# Substitutions in an antibody Fv against a bacterial nucleotidyl transferase domain

The surface this antibody covers combines a hydrophobic patch, acidic strand residues, and loops rich in both acidic side chains and arginines. It belongs to a bacterial polymerase nucleotidyl transferase domain-containing protein. All structures here are computed, and the effect of each substitution is inferred from the modelled interface, not measured.

Target sequence: MTDRLTIDREALAAFCRSNGIRKLSLFGSALRDDFGPESDVDVLVEFEEGVRPSLLTLAGLEARLRPFFGGRRVDLGRPEDLHPALADRIMRSAERQYERA

Starting Fv: VH: DVQLQESGPSLVKPSQTLSLTCSVTGDSIAIDSWSWIRKFPGNRLEYMGYVTVFGRTHYNPSLKSRISITRDTSKNQYYLDLNSVTTEDTATYYCANRRRYYWGQGTLVTVSA VL: DIVLTQSPATLSVTPGNSVSLSCRASQSVGSSLHWYQQKSHESPRLLIKYASRRASGIPSRFRGRGRGTRFRLSINSVETEDFGMYFCQQVSERISTFGGGTKLEIK

Structure prediction before any mutation:
Amino acid sequence: MTDRLTIDREALAAFCRSNGIRKLSLFGSALRDDFGPESDVDVLVEFEEGVRPSLLTLAGLEARLRPFFGGRRVDLGRPEDLHPALADRIMRSAERQYERA
Amino acid sequence: DVQLQESGPSLVKPSQTLSLTCSVTGDSIAIDSWSWIRKFPGNRLEYMGYVTVFGRTHYNPSLKSRISITRDTSKNQYYLDLNSVTTEDTATYYCANRRRYYWGQGTLVTVSA
Amino acid sequence: DIVLTQSPATLSVTPGNSVSLSCRASQSVGSSLHWYQQKSHESPRLLIKYASRRASGIPSRFRGRGRGTRFRLSINSVETEDFGMYFCQQVSERISTFGGGTKLEIK
Repeated sequence: MTDRLTIDREALAAFCRSNGIRKLSLFGSALRDDFGPESDVDVLVEFEEGVRPSLLTLAGLEARLRPFFGGRRVDLGRPEDLHPALADRIMRSAERQYERA
Repeated sequence: DVQLQESGPSLVKPSQTLSLTCSVTGDSIAIDSWSWIRKFPGNRLEYMGYVTVFGRTHYNPSLKSRISITRDTSKNQYYLDLNSVTTEDTATYYCANRRRYYWGQGTLVTVSA
Repeated sequence: DIVLTQSPATLSVTPGNSVSLSCRASQSVGSSLHWYQQKSHESPRLLIKYASRRASGIPSRFRGRGRGTRFRLSINSVETEDFGMYFCQQVSERISTFGGGTKLEIK
């Protein structure tokens, strides 16, 4: 069976707040039955208004997110990084892990 | 059910660019990650690289600067360009789904003068 | 690069007997190792994912074991359709590597 993620929600929320992240979601392989014990995780982030991170900042966040996902590699991106024709499908299927109140 | 089909020239001259297409049916390439893998004569397999759902690429360091993987999600295709080929690039080239491990049938490309 | 060493290079077996194939990694890959079967003129077929999980449609006579650097694929009561090449693949790194293969042939 595919291993399921166990996520420390309070620690993730604190990480998101300190990095200007408004919403963080999982999608893709992390939501499928074939998700393996060491599969990479596809992560979608929406930043707070006015936050425009560089590619270097995104790569840093990618690395710093690994502890929340059992040390797995993270493929991190924003909604605007998705192909426009399929962004709605991906956004509808995504599973929220954090959202600012 | 996802099906992958490689297409492109079977013969390429040295120093030219090898260009291949993977056509995918049964699901959208925009929601997953897709690879190119090749098998040399003598059965050695080499993972060449992949493209993520965000369109970012990761390449085998042995091919860095020569390899380019791109995609066209409107055609549901992704592509391999390998520059400056030599006879050592003769191989059967496979496209594959990175996360679900489906492979295409493969296409033999010979690099010869 | 993580080097995967498969042994033996060739394994001759009479149908009905059982075999065990080895894959050794130069450094730990955890459970991030897959096994494939490839017959002549066919694409690789996934047998085992993540060391021990049979892929969909794979007969129970195929079993994977291992973790870290040492992995084995067992085939109980080999059938004539099982002859061919077997490869291991590590997926611990973004760019994976493959073993050199084991040829399973009729004795």

Numbering is sequential along each chain. Binder residues are marked heavy-chain or light-chain, and all others are the target's. Each trial is compared with the parent sequence, the best design up to that point.

## Trial 1: light-chain S31→L

Light-chain S31→L leaves computed binding about the same. This CDR-L1 residue hydrogen-bonds to E38 through its backbone, which leucine does as readily as serine. The parent sequence stays.

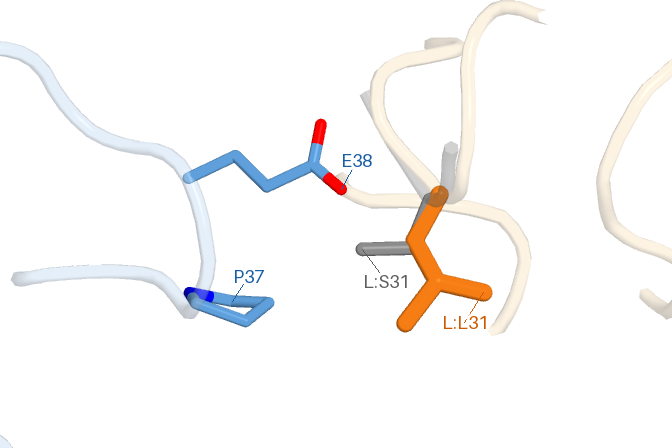
Light-chain S31→L near target P37 and E38, with the old side chain gray, the new one orange and target residues blue. Each close-up shows one of several predicted models, with close polar atoms joined by dashes; some don't hold up in repeat predictions, and the text doesn't count them.

## Trial 2: heavy-chain D32→W

With heavy-chain D32→W, predicted binding is weaker. The CDR-H1 aspartate forms a salt bridge with target R32, whereas tryptophan only rests against it. Ring contact seems a poor exchange for charge pairing, and the aspartate is retained.

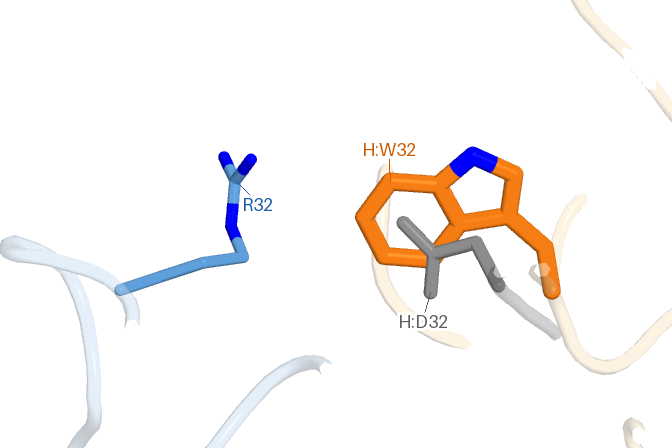
Heavy-chain D32→W beside target R32.

## Trial 3: light-chain S32→G

Light-chain S32→G ranks better and enters the parent sequence. The CDR-L1 serine hydrogen-bonds to E38, while glycine hardly reaches it, and light-chain R53 also loses contact with P37. These losses do not explain the gain, though extra room or backbone freedom might.

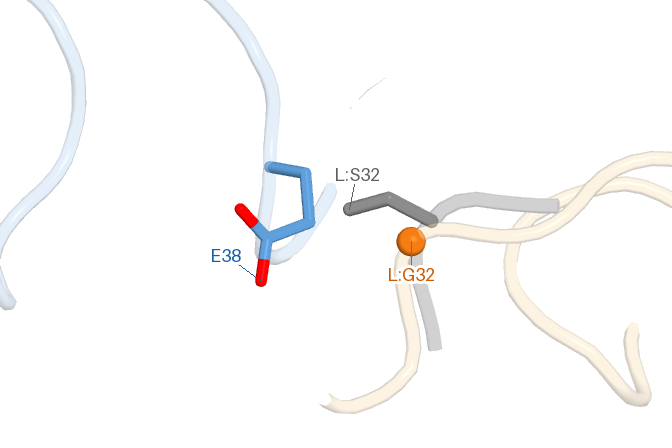
Light-chain S32→G beside target E38.

## Trial 4: light-chain S92→Y

The calculation is indifferent to light-chain S92→Y. Tyrosine keeps the CDR-L3 backbone hydrogen bond to R73 and adds contact with E38, to no evident benefit. Serine stays.

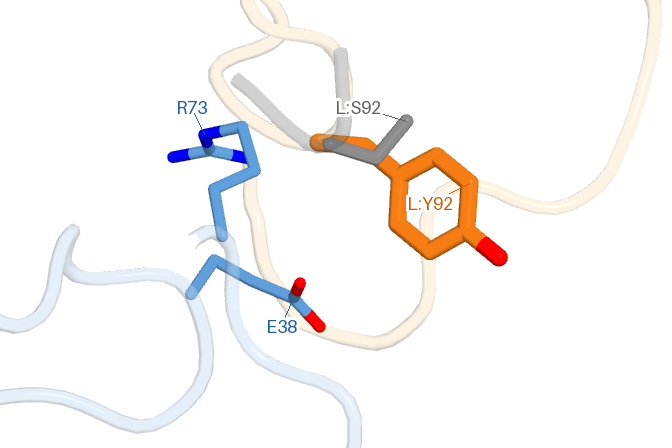
Light-chain S92→Y with target E38 and R73.

## Trial 5: light-chain E93→Q

Light-chain E93→Q ranks level with the parent sequence and is not kept. Both side chains only graze R73, so this CDR-L3 charge probably contributes little.

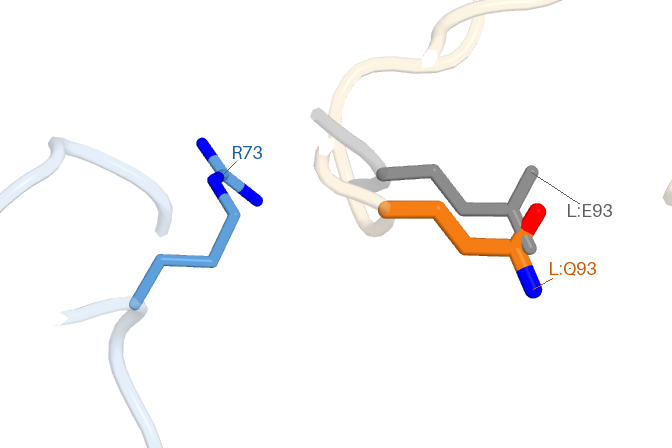
Light-chain E93→Q near target R73.

## Trial 6: heavy-chain I31→F and R98→H, light-chain V91→N

Combining heavy-chain I31→F and R98→H with light-chain V91→N sends computed binding down, so the set is dropped. Phenylalanine extends the CDR-H1 contact from I90 to L86 and R89, and asparagine preserves the backbone bond to R73. In CDR-H3, histidine gives up the arginine's salt bridge to D40, and heavy-chain R99 loses its own bridge to that residue. Leaving D40 unpaired is a plausible cost, but no substitution is isolated.

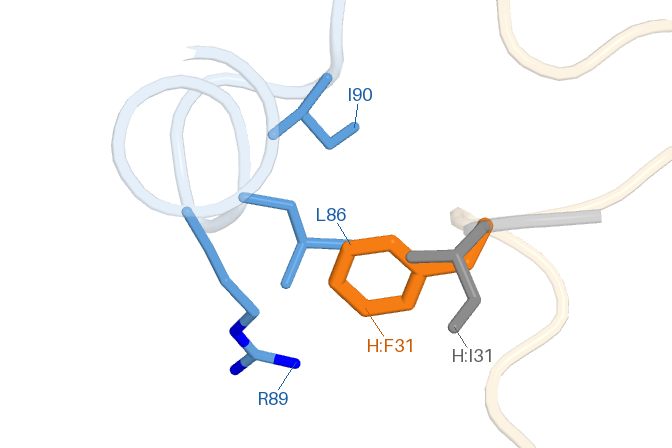
Heavy-chain I31→F with target L86, R89 and I90.

## Trial 7: light-chain Y50→W

Predicted binding holds steady with light-chain Y50→W. Either CDR-L2 ring lies along G36, P37 and E38. Tryptophan replaces the hydrogen bond to S39 with simple contact, and heavy-chain R99 loses its D40 bridge. An aromatic face may be enough here, and tyrosine remains.

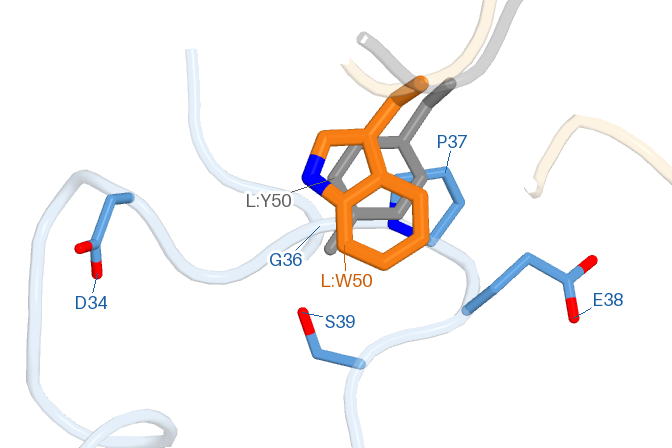
Light-chain Y50→W along target D34 and G36 to S39.

## Trial 8: heavy-chain T52→N, light-chain V91→I and S92→R

The variant with heavy-chain T52→N and light-chain V91→I and S92→R is expected to be a stronger binder, and all three are carried forward. In CDR-H2, asparagine sits against D75 as threonine does. Both CDR-L3 positions keep their backbone bonds to R73, while isoleucine adds contact with E38 and arginine forms a salt bridge to it. Light-chain Y50 loses its E38 contact. The new charge pair is an appealing explanation, although credit belongs to the set.

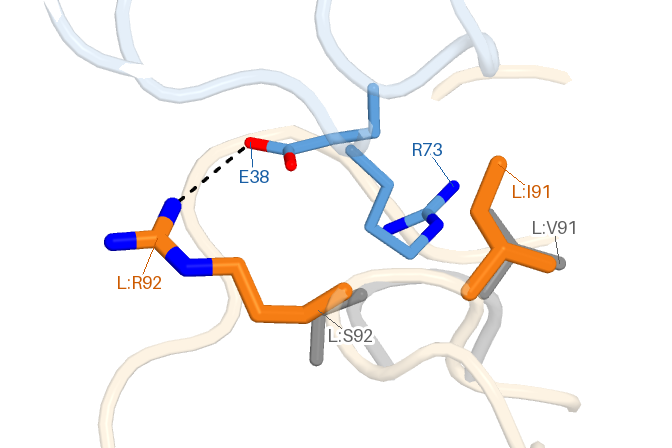
Light-chain V91→I and S92→R with target E38 and R73.

## Trial 9: heavy-chain F54→Y and R99→K, light-chain R94→Y

Together, heavy-chain F54→Y and R99→K and light-chain R94→Y are disfavored by the calculation, and none is kept. The CDR-H2 tyrosine holds the phenylalanine's hydrophobic site and adds a hydrogen bond to the V43 backbone. The CDR-H3 lysine bridges only D42, where arginine also pairs with D40 and D75. The CDR-L3 tyrosine keeps the bond to the V74 backbone but forfeits salt bridges to E62 and D75. Lost charge pairing may outweigh a new hydrogen bond from heavy-chain Y50 to D75, though the effects cannot be separated.

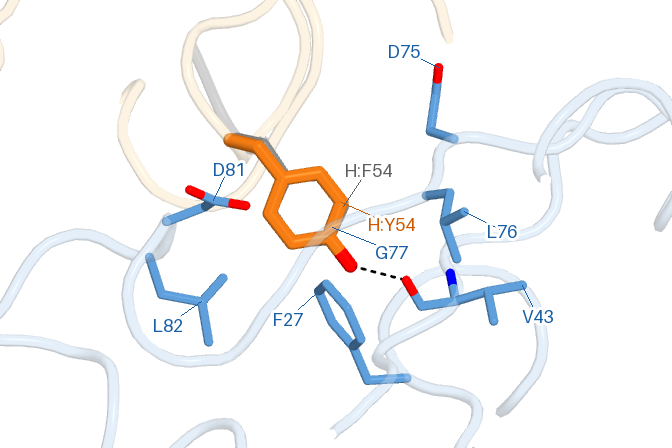
Heavy-chain F54→Y among target F27, V43, D75, L76, G77, D81 and L82.

## Trial 10: light-chain E93→Q

On the current parent sequence, light-chain E93→Q again leaves computed binding essentially unchanged. The position remains at the fringe of R73, and new contacts elsewhere with target R32 and P37 bring no clear gain. Glutamate stays.

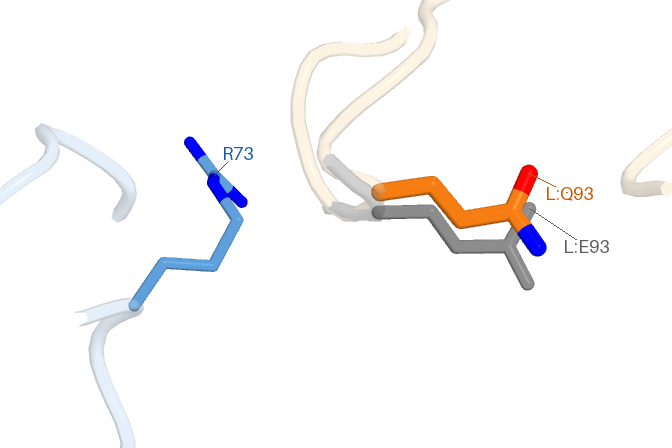
Light-chain E93→Q beside target R73.

## Trial 11: heavy-chain I31→G

Heavy-chain I31→G ranks about the same and is not adopted. Isoleucine leans on L86 in this parent sequence, and glycine all but gives up that contact, which suggests it is dispensable.

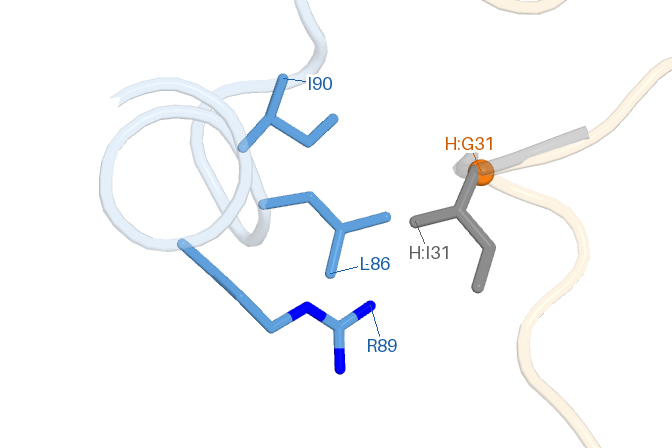
Heavy-chain I31→G near target L86, R89 and I90.

## Trial 12: light-chain G32→H

Light-chain G32→H ranks worse, so glycine is retained. Histidine makes little more contact with E38 than glycine does. Heavy-chain R98 gains a bridge to D75, but light-chain Y50 shifts onto E38 and loses G36, P37 and its S39 hydrogen bond. Since glycine also outranks serine, this position probably has little room for a side chain.

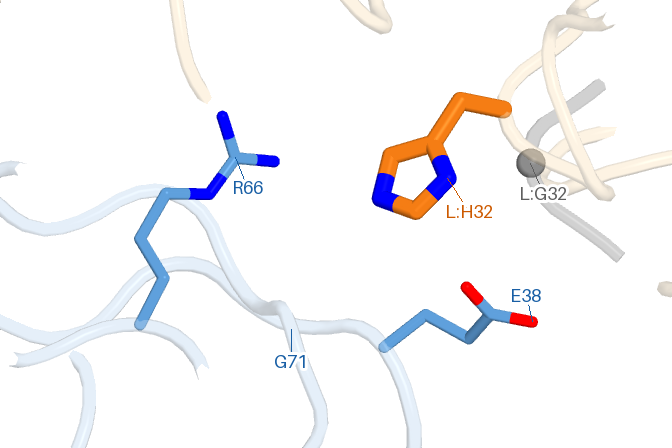
Light-chain G32→H with target E38, R66 and G71.

## Trial 13: heavy-chain S33→P, light-chain K49→R and R94→F

Predicted binding is weaker when heavy-chain S33→P joins light-chain K49→R and R94→F, and the parent sequence stands. The first two are peripheral: the CDR-H1 proline loses a faint contact with D75, and the framework arginine, like lysine, just brushes D34. Phenylalanine stays against R73 but loses the E62 and D75 bridges and the bond to the V74 backbone. Both sets that remove light-chain R94 fare worse, which implicates it without isolating it. Proline could also strain its loop.

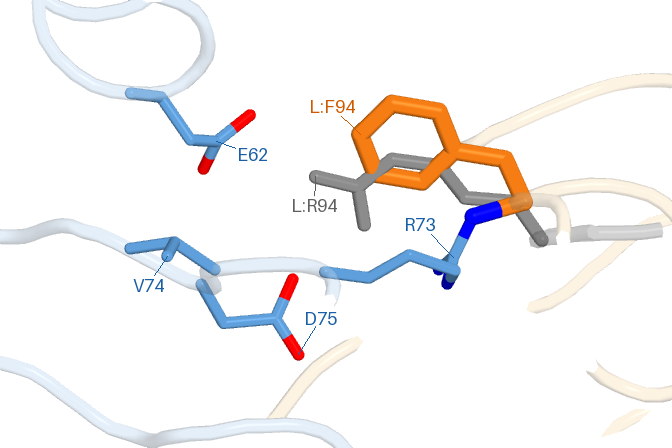
Light-chain R94→F with target E62, R73, V74 and D75.

## Trial 14: heavy-chain N52→I, light-chain R53→Y and R92→D

Computed binding goes down with heavy-chain N52→I plus light-chain R53→Y and R92→D, and the set is discarded. Isoleucine still meets D75. The CDR-L2 tyrosine trades a salt bridge with D3 for contact with P37. Aspartate loses the E38 bridge, and its backbone bonds to R66 instead of R73. Light-chain Y50 again slips from G36, P37 and S39. Removing positive charges that face acidic residues may be responsible, but the shares are unknown.

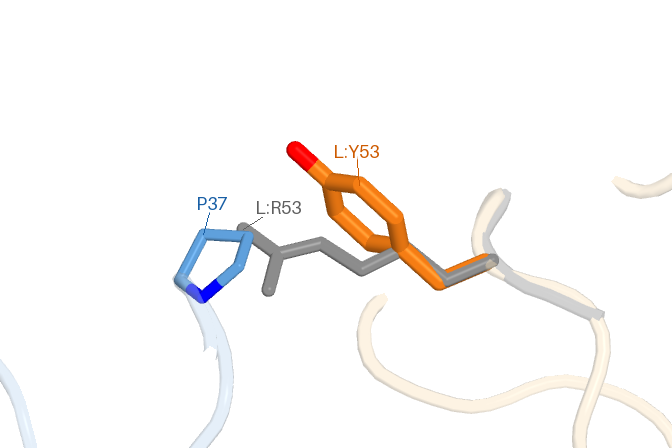
Light-chain R53→Y near target P37, with the old binder laid onto the new pose.

## Trial 15: light-chain G30→R

Light-chain G30→R is favored by the calculation and joins the parent sequence. Glycine scarcely meets E38, whereas arginine reaches from CDR-L1 to form a salt bridge with it and a hydrogen bond to the G70 backbone. Light-chain Y50 and R53 also regain contact with E38 and P37, respectively. The long, positive side chain appears to suit this spot by linking two target loops.

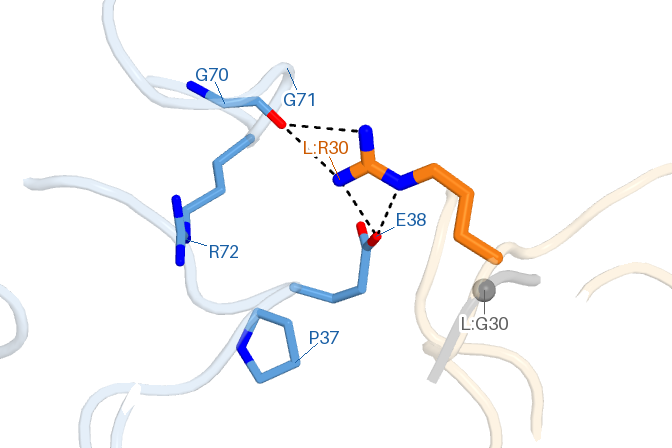
Light-chain G30→R with target P37, E38, G70, G71 and R72.

## Trial 16: light-chain R92→D

With light-chain R92→D alone, the Fv is expected to be a weaker binder, so arginine stays. The backbone bond to R73 survives, but the E38 bridge and a hydrogen bond to the G71 backbone disappear. Light-chain R30 also loses its links to E38's charge and the G70 backbone. A negative charge near E38 probably disrupts this network, costing more than is gained by removing a positive charge close to R66.

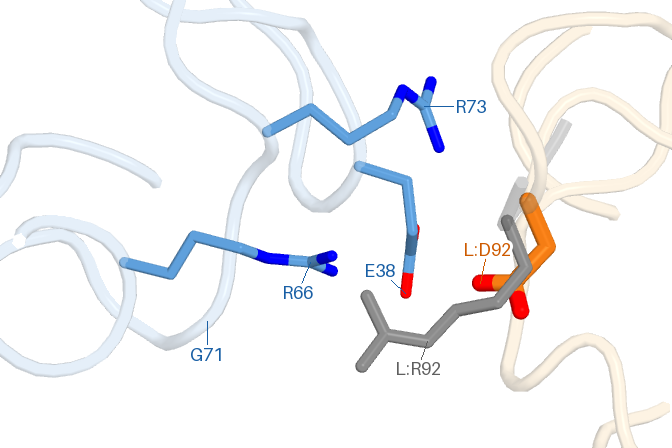
Light-chain R92→D with target E38, R66, G71 and R73.

## The resulting design

The best design comes from trial 15 and carries heavy-chain T52→N with light-chain G30→R, S32→G, V91→I and S92→R. It ranks far better than the start, and its interface is predicted with confidence.

Final Fv: VH: DVQLQESGPSLVKPSQTLSLTCSVTGDSIAIDSWSWIRKFPGNRLEYMGYVNVFGRTHYNPSLKSRISITRDTSKNQYYLDLNSVTTEDTATYYCANRRRYYWGQGTLVTVSA VL: DIVLTQSPATLSVTPGNSVSLSCRASQSVRSGLHWYQQKSHESPRLLIKYASRRASGIPSRFRGRGRGTRFRLSINSVETEDFGMYFCQQIRERISTFGGGTKLEIK

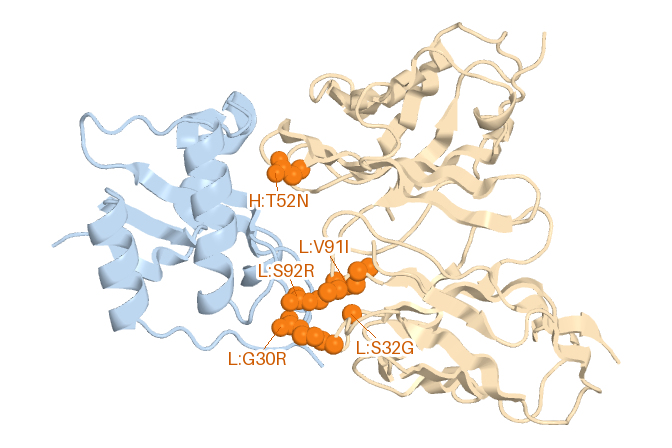
The whole final complex, with the target pale blue, the binder pale orange and side chains that differ from the start as orange spheres.

## What this target wants

The predictions chiefly favor arginines facing the target's acidic residues. Light-chain R30 and R92 converge on E38 and have support from single substitutions. Light-chain R94 pairs with E62 and D75, light-chain R53 with D3, heavy-chain R98 with D40, and heavy-chain R99 with D40, D42 and D75, though these four are changed only in combinations.

In the models, heavy-chain F54 fills the hydrophobic patch around F27, L44, L76 and L82, while an aromatic ring at light-chain 50 covers the loop from G36 to S39. Light-chain 91 and 92 hold R73 through their backbones. Glycine is favored at light-chain 32, and aspartate over tryptophan at heavy-chain 32, near target R32. Light-chain 31 and 93 and heavy-chain 31 tolerate the single substitutions tried.

The calculations argue against bulk at light-chain 32, negative charge at light-chain 92, and exchanging salt bridges for aromatic contact.